The binder, a nanobody, covers a surface of helices and loops on the Mrr-like N-terminal domain-containing restriction system protein from the Parcubacteria group. This surface combines a charged and polar helical patch with a tail rich in leucine and phenylalanine. All structures and binding effects here are computed, not measured.

Target sequence: MFKSSFPGKWGVEDLIVFSLYLSGKDKKQGLDFEDLTNECFKNFPQVFCLKKYPVWPDTRKLDRPLRDLRRKGLIKNDIKWRFFLTAKGEKIAREASKLLSQKKLFNF

Starting nanobody, numbered sequentially rather than by an antibody scheme: DVQLQESGGGLVQAGGSLRLSCAASGSLSRFLNVGWWRQAPGKEREFVARIFTDGTTLLADSVKGRFTISIDSAENTLALQMNRLKPEDTAVYYCFARFGREYWGQGTQVTVSS

Co-folded model of the target and the binder:
């Protein structure tokens, strides 16, 4: 997870975890699938858009990564299928967020 | 928080060019993405262009091949080069940035006469 200090080199699982982390600073309830897709799309539309219609989100980009993240113990869901970071997921995302606040995100 | 200010709007004849700029009170390099949206009278605000941390860009179909988005990190400015302008491009253009929160400028008017 987060093998590079540059978000442009992050994998899809990293982007989902980070998007969930950023949203969680203002919300305690977690995000259902549609809200999480929207957050990922708003943060990283270059990854989560439909390639032919890039103003629209591609919900299929989350299916397998969400299952893999749950298996790795980085995210969890409640009975209403709202997604949360686990303590492990939050620690990793918080550390990545600290490094980004100290660096330029556009490497020009 | 971060304040965004657009400039470079104005009146131009169809076929002409304009270059919009957006200055930020904080470093643009700290956002996940930055870009431009526009709103014509009586219509909803629509996406125009974005640039991402890996340098890739995303443009709306209606402006592909005519508009170019860029960042000048030395000047801390976001630019939108608009070529071959059409009357349909007439709108208020807004600078946009995102990192968890969304930040918007006040807008600059672009008017393209036929």
């Amino acid at each position: 997870m987060f093998k590079s200090s540059f978000p442009g080199k992050w994998g899809v699982e990293d982007l989902i975890v980070f998007s969930l982390y950023l949203s969680g600073k203002d919300k305690k309830q977690g995000l259902d699938f549609e809200d999480l897709t929207n957050e990922c799309f708003k943060n990283f539309p270059q990854v989560f858009c439909l390639k032919k219609y890039p103003v629209w989100p591609d919900t299929r980009k989350l299916d397998r990564p969400l299952r893999d993240l749950r298996r790795k113990g980085l995210i969890k869901n409640d009975i209403k299928w709202r997604f949360f970071l686990t303590a492990k997921g939050e620690k990793i995302a918080r550390e990545a967020s600290k490094l980004l606040s100290q660096k330029k995100l556009f490497n020009f | 928080d971060v304040q965004l200010q657009e400039s470079g709007g104005g009146l131009v004849q169809a076929g002409g060019s304009l270059r919009l700029s957006c200055a930020a009170s904080g470093s643009l390099s700290r956002f996940l993405n930055v870009g431009w949206w526009r709103q014509a009278p009586g219509k909803e605000r629509e996406f125009v262009a974005r640039i991402f941390t890996d340098g890739t860009t995303l443009l709306a179909d209606s402006v592909k091949g005519r508009f170019t988005i860029s960042i000048d990190s030395a000047e801390n400015t976001l630019a939108l080069q608009m070529n071959r302008l059409k009357p349909e491009d007439t709108a208020v253009y807004y600078c946009f940035a995102r990192f968890g929160r969304e930040y918007w400028g006040q807008g600059t008017q672009v008017t393209v006469s036929s």

Substitutions are always in the binder, and each round builds on the running best.

## Round 1

Asn33 in CDR1 hydrogen-bonds to the backbone of target Lys42 and Asn43. Do the predictions make N33H a priority?

Prediction: Yes, binding rises, and N33H is carried forward. His33 keeps the Lys42 bond and rests against target Pro45. Its ring probably helps by offering both a polar group and a flat packing face.

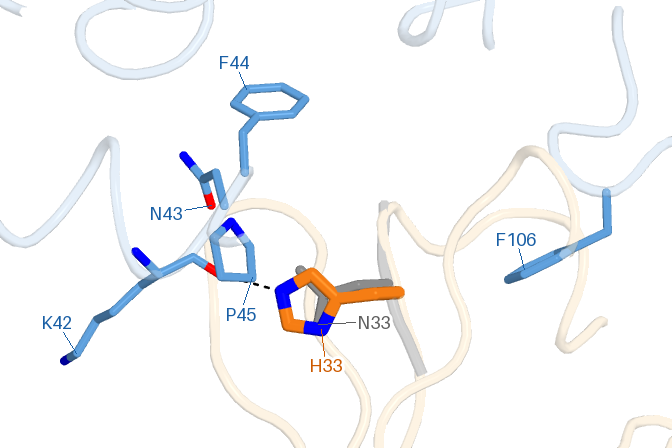
N33H near target Lys42, Asn43 and Pro45, with the old side chain gray, the new one orange and target residues blue. Throughout, dashed lines are the polar contacts of just the one model drawn; some don't hold up in repeat predictions, and the text doesn't count them.

## Round 2

Thr53 in CDR2 contacts target Leu105. Arg98 in CDR3 forms a salt bridge with target Glu39, hydrogen-bonds to Asn43 and lies against Lys42, a like charge. Does T53V/R98S leave predicted affinity intact?

Prediction: No, it drops sharply, and the pair is discarded. The modelled complex is too uncertain to read contacts from. Losing arginine's charge and reach is one plausible cause.

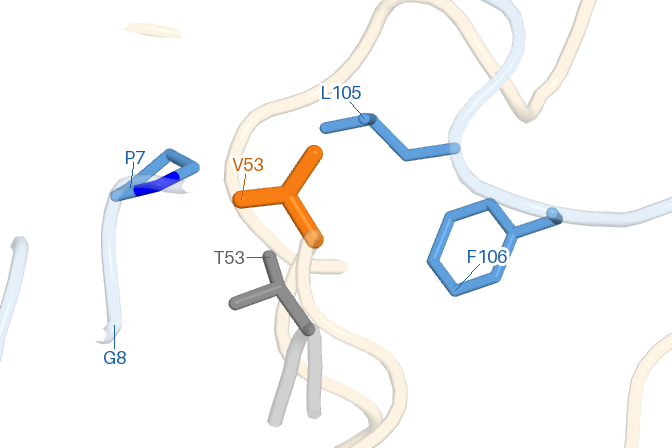
T53V with target Pro7, Gly8, Leu105 and Phe106.

## Round 3

Arg30 in CDR1 only grazes target Ser101 and Leu105. Before R30Q goes on the order sheet, is it expected to hurt binding?

Prediction: No, it is essentially neutral, and the running best stands. Gln30 makes no lasting contact, but in this pose arginine apparently has little to lose.

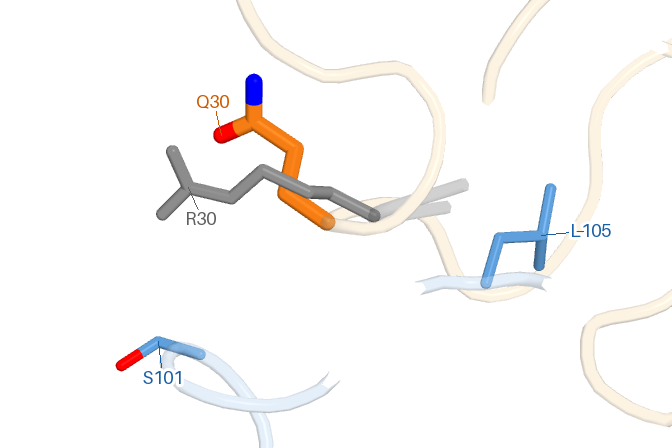
R30Q beside target Ser101 and Leu105.

## Round 4

Leu28 in CDR1 brushes target Phe106, and Gly55 in CDR2 brushes Phe108. Does L28V/G55A gain or lose predicted affinity?

Prediction: It gains, and both substitutions stay. Val28 skims target Gln102 and Leu105, while Ala55 has no stable partner. The binder shifts, bringing its Ala24 onto target Leu105 and Phe106 and bonding its Arg30 to the target's Ser5 backbone. That repositioning may explain the gain, though neither substitution can be credited alone.

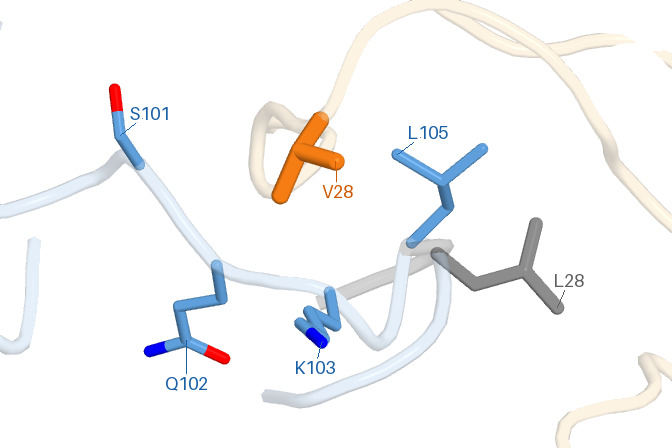
L28V near target Gln102 and Leu105, with the old binder laid onto the new pose.

## Round 5

Phe52 in CDR2 lies against target Pro45 and Gln46. Should F52Q be expected to bind worse than the running best?

Prediction: No, it should bind better, and it is kept. Gln52 touches only Gln46, while binder Ile51 reaches target Phe108 and binder Thr53 settles on Pro7 and Phe44. Removing the bulky ring may let the loop seat more closely.

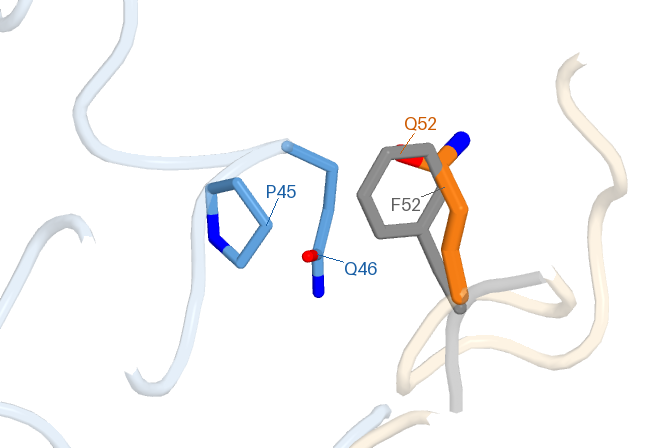
F52Q beside target Pro45 and Gln46.

## Round 6

Phe31 in CDR1 packs against target Leu105 and Phe106 and shares a backbone hydrogen bond with Leu105. Arg98 still engages target Glu39, Lys42 and Asn43. Does F31R/R98Y deserve priority on predicted binding?

Prediction: No, binding falls steeply, and the pair is dropped. No reliable pose emerges. Putting a charge against the greasy tail and removing the partner of Glu39 could each be costly.

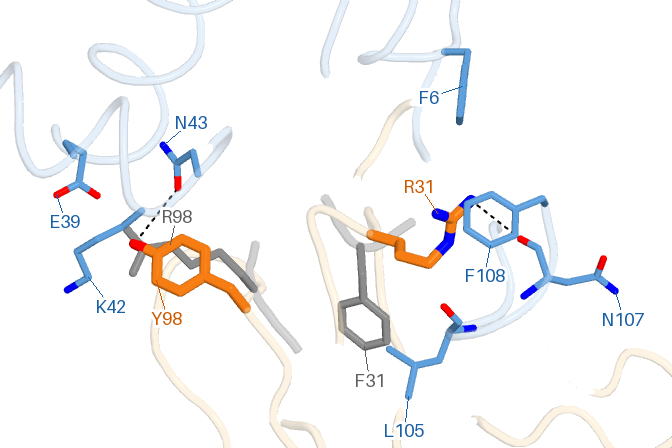
F31R/R98Y with target Glu39, Lys42, Asn43 and Leu105.

## Round 7

Val28 lightly touches target Ser101, Gln102 and Leu105, while Leu32 in CDR1 packs against Asn43 and Phe44. Is modelled affinity preserved with V28I/L32I?

Prediction: No, it drops heavily, and neither is kept. Ile28 grazes Leu105, Ile32 retains both partners, and binder Arg30 trades contacts. These contacts do not explain so large a loss.

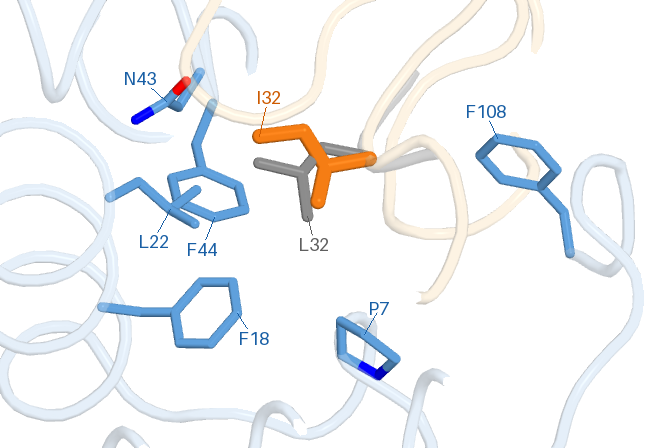
L32I near target Asn43 and Phe44.

## Round 8

Arg30 now bonds to the backbone of target Ser5 and Leu100 and contacts Phe6 and Gln102. Thr53 packs against target Pro7 and Phe44 and hydrogen-bonds to Gln46. Would ordering R30F/T53R mean a predicted cost in binding?

Prediction: Yes, binding suffers badly, and the pair is rejected. The pose moves, leaving Phe30 with only Leu100 and Arg53 on target Phe108. Binder Phe31 loses its backbone bond to target Leu105, so a loosened grip on the tail may contribute.

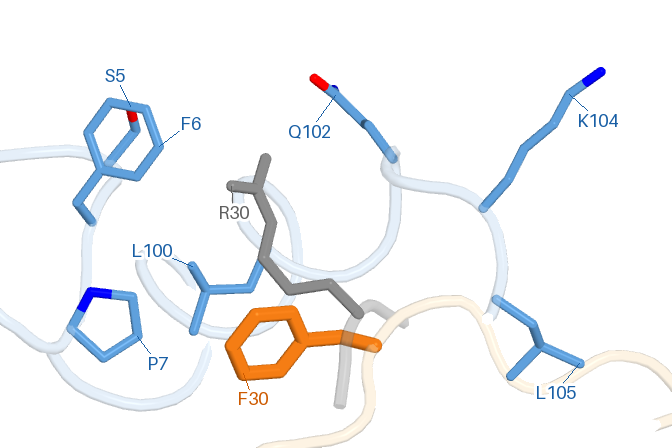
R30F near target Ser5, Phe6, Leu100 and Gln102.

## Round 9

Arg50 in CDR2 rests on target Pro45. Is R50K computed to gain or lose affinity?

Prediction: Neither; affinity is about unchanged, and Arg50 stays. Lys50 only skims Pro45, while binder Asp54 gains a hydrogen bond to target Gln46. Another long, flexible cation seems an adequate stand-in.

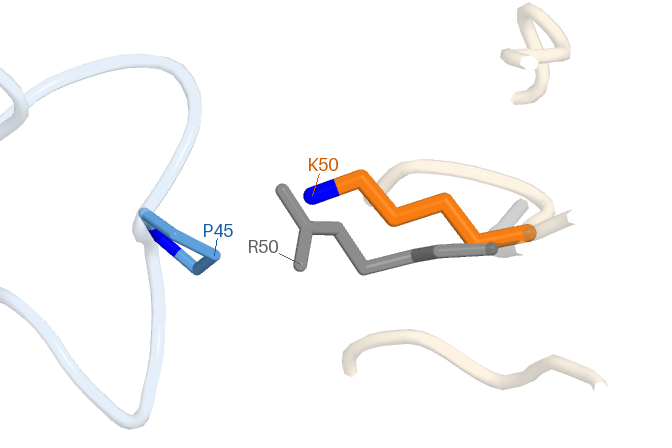
R50K beside target Pro45.

## Round 10

Arg30 contacts target Ser5, Phe6, Leu100 and Gln102, and Ile51 in CDR2 meets Phe108. Is R30M/I51F likely to bind worse than the running best in the model?

Prediction: Yes, worse, so it is set aside. Met30 loses the Ser5 bond but spreads over target Pro7, Leu100, Lys103, Leu105 and Phe108. Phe51 still meets Phe108. The added hydrophobic contact does not pay off, and the contacts leave the cause unclear.

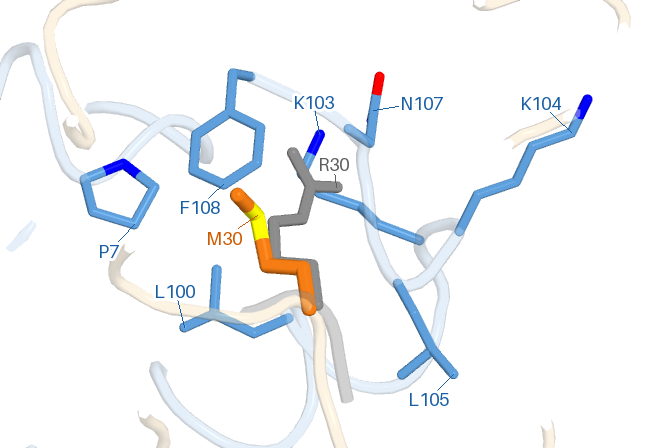
R30M among target Pro7, Leu100, Leu105 and Phe108.

## Round 11

Val28 sits loosely by target Ser101, Gln102 and Leu105, and Phe99 in CDR3 packs against Phe18 and Leu22. Should V28A/F99V be prioritized for its expected binding?

Prediction: No, binding falls sharply, and the running best stands. Ala28 grazes Leu105, and Val99 loses steady contact. Valine is probably too short to reach that hydrophobic patch, although the two effects are not separated.

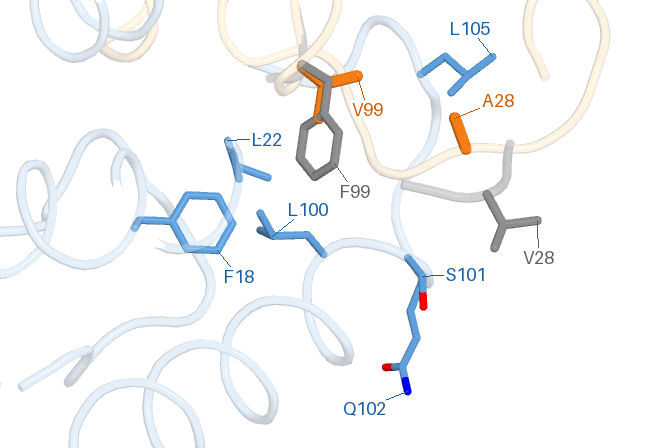
V28A/F99V with target Phe18, Leu22 and Leu105.

## Round 12

Thr53 sits against target Pro7 and Phe44, bonded to Gln46. Does T53R alone leave computed affinity intact?

Prediction: No, affinity drops, and Thr53 stays. Arg53 keeps Pro7 but reaches to target Leu100, Leu105 and the Lys103 backbone. The pose shifts, and binder Ala24 leaves target Leu105 and Phe106. The site likely suits a compact side chain.

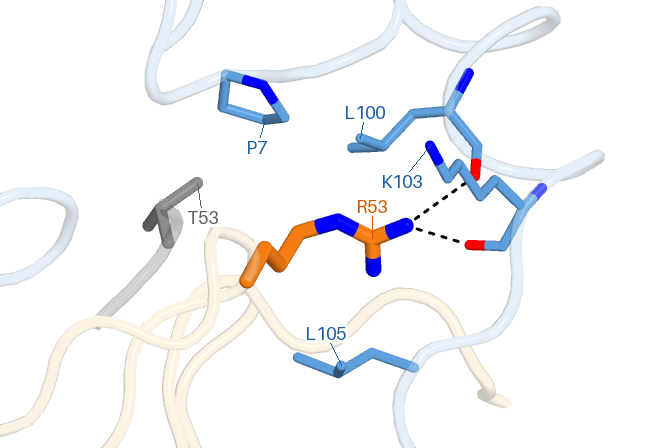
T53R near target Pro7, Leu100, Lys103 and Leu105, with the old binder laid onto the new pose.

## Round 13

Arg30 spans target Ser5, Phe6, Leu100 and Gln102, while Val34 in CDR1 packs against Phe106 and Phe108. Before R30W/V34S is ordered, is it predicted to hurt binding?

Prediction: Yes, binding suffers, and both are dropped. The binder moves, and neither new residue holds a contact. Serine probably offers the aromatic tail too little nonpolar surface, and tryptophan may not fit.

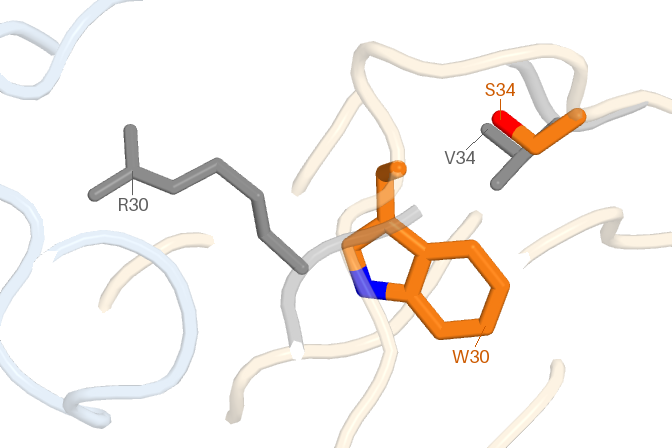
R30W/V34S, with the old binder laid onto the new pose and no target residue close enough to draw.

## Round 14

Thr53 now contacts target Pro7, Phe44 and Gln46, and Arg98 still engages Glu39, Lys42 and Asn43. On this running best, does T53V/R98S gain or lose modelled affinity?

Prediction: It loses a great deal and is again discarded. Val53 keeps only Pro7, and Ser98 merely brushes Lys42 and Asn43. The lost salt bridge and hydrogen bonds probably account for much of this.

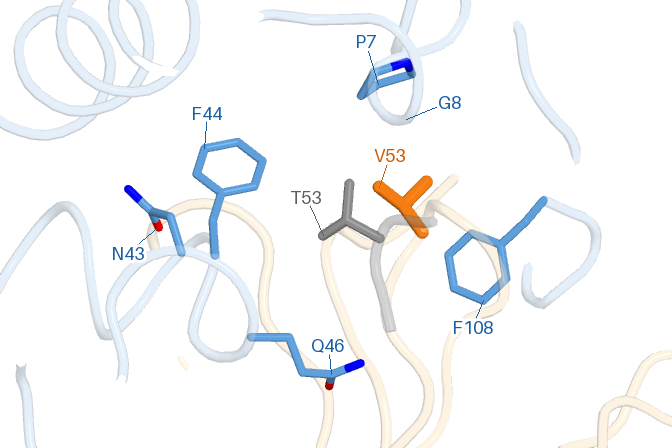
T53V near target Pro7, Phe44 and Gln46.

## Round 15

Arg50 still leans on target Pro45. Is R50Y expected to bind worse than the running best?

Prediction: Yes, far worse, so Arg50 remains. Tyr50 hardly touches Pro45, but the same holds for the tolerated lysine. Positive charge or flexibility may be what counts, though the contacts do not show why.

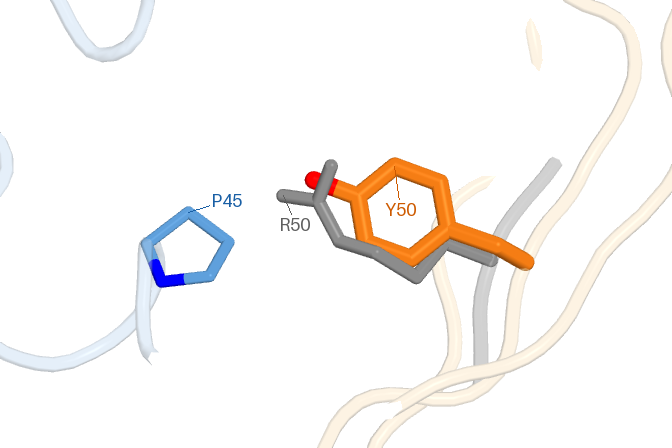
R50Y beside target Pro45.

## Round 16

Val28 skims target Ser101, Gln102 and Leu105, and Ile51 packs against Phe108. Do the predictions support prioritizing V28H/I51V?

Prediction: Yes, binding rises, and both are carried forward. His28 forms a backbone-to-backbone hydrogen bond with Gln102, and Val51 keeps Phe108. Binder Asp54 also gains target Gly8 and a bond to Gln46. Both loops may sit better, but the credit cannot be divided.

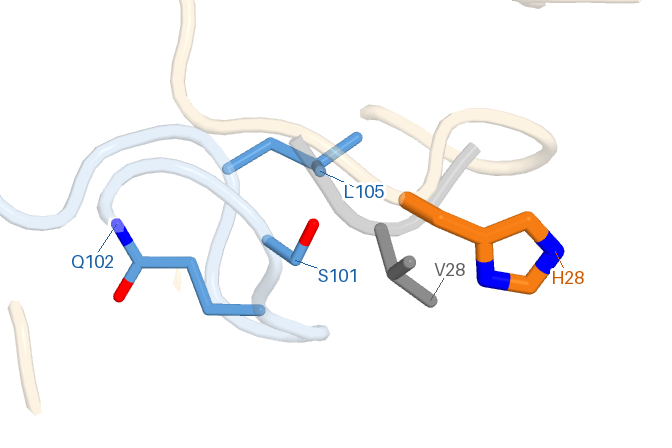
V28H near target Ser101, Gln102 and Leu105.

## Round 17

Arg98 pairs with target Glu39, hydrogen-bonds to Asn43 and packs against Lys42 and Asn43. Does predicted affinity survive R98L?

Prediction: No, it drops steeply, and Arg98 stays. Leu98 preserves the packing but loses the salt bridge and hydrogen bond. This single substitution suggests that arginine's charged tip matters, consistent with the serine and tyrosine variants.

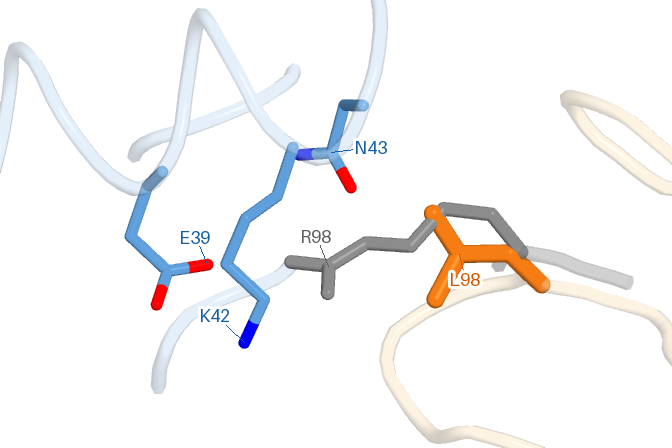
R98L beside target Glu39, Lys42 and Asn43.

## What the predictions favor

The overall best comes from round 16 and carries L28H/N33H/I51V/F52Q/G55A. It is predicted to bind far better than the start, with a confidently modelled interface.

Final sequence: DVQLQESGGGLVQAGGSLRLSCAASGSHSRFLHVGWWRQAPGKEREFVARVQTDATTLLADSVKGRFTISIDSAENTLALQMNRLKPEDTAVYYCFARFGREYWGQGTQVTVSS

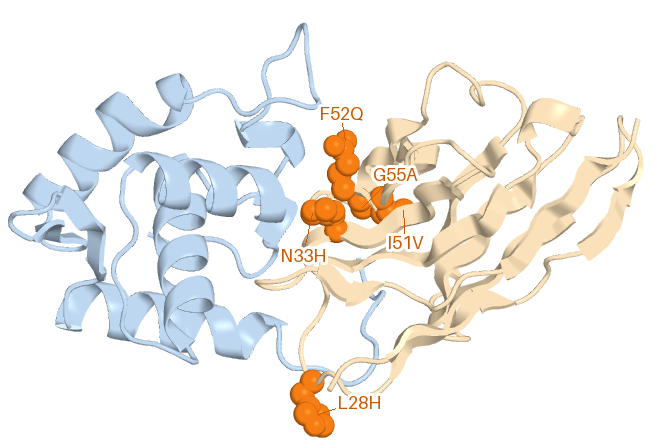
The whole final complex, with the target pale blue, the binder pale orange and side chains that differ from the start as orange spheres.

On the target's polar patch, the predictions favor binder Arg98 for Glu39 and Asn43, and His33 for the Lys42 backbone and Pro45. In CDR2 they favor arginine or lysine at 50, glutamine over phenylalanine at 52, and compact Thr53 against target Pro7 and Phe44.

The target's tail, especially Leu105, Phe106 and Phe108, takes nonpolar side chains from binder Ala24, Phe31, Val34, Val51 and Ile71, along with backbone bonds from CDR1. Binder Leu32 covers target Phe44, and Phe99 covers Phe18 and Leu22. These preferences are less certain, since those positions change only in pairs or not at all.

The predictions argue against an uncharged residue at binder position 98, tyrosine at 50 and arginine at 53. On evidence from pairs, they also discourage hydrophobic replacements for Arg30 and shrinking Val34 or Phe99.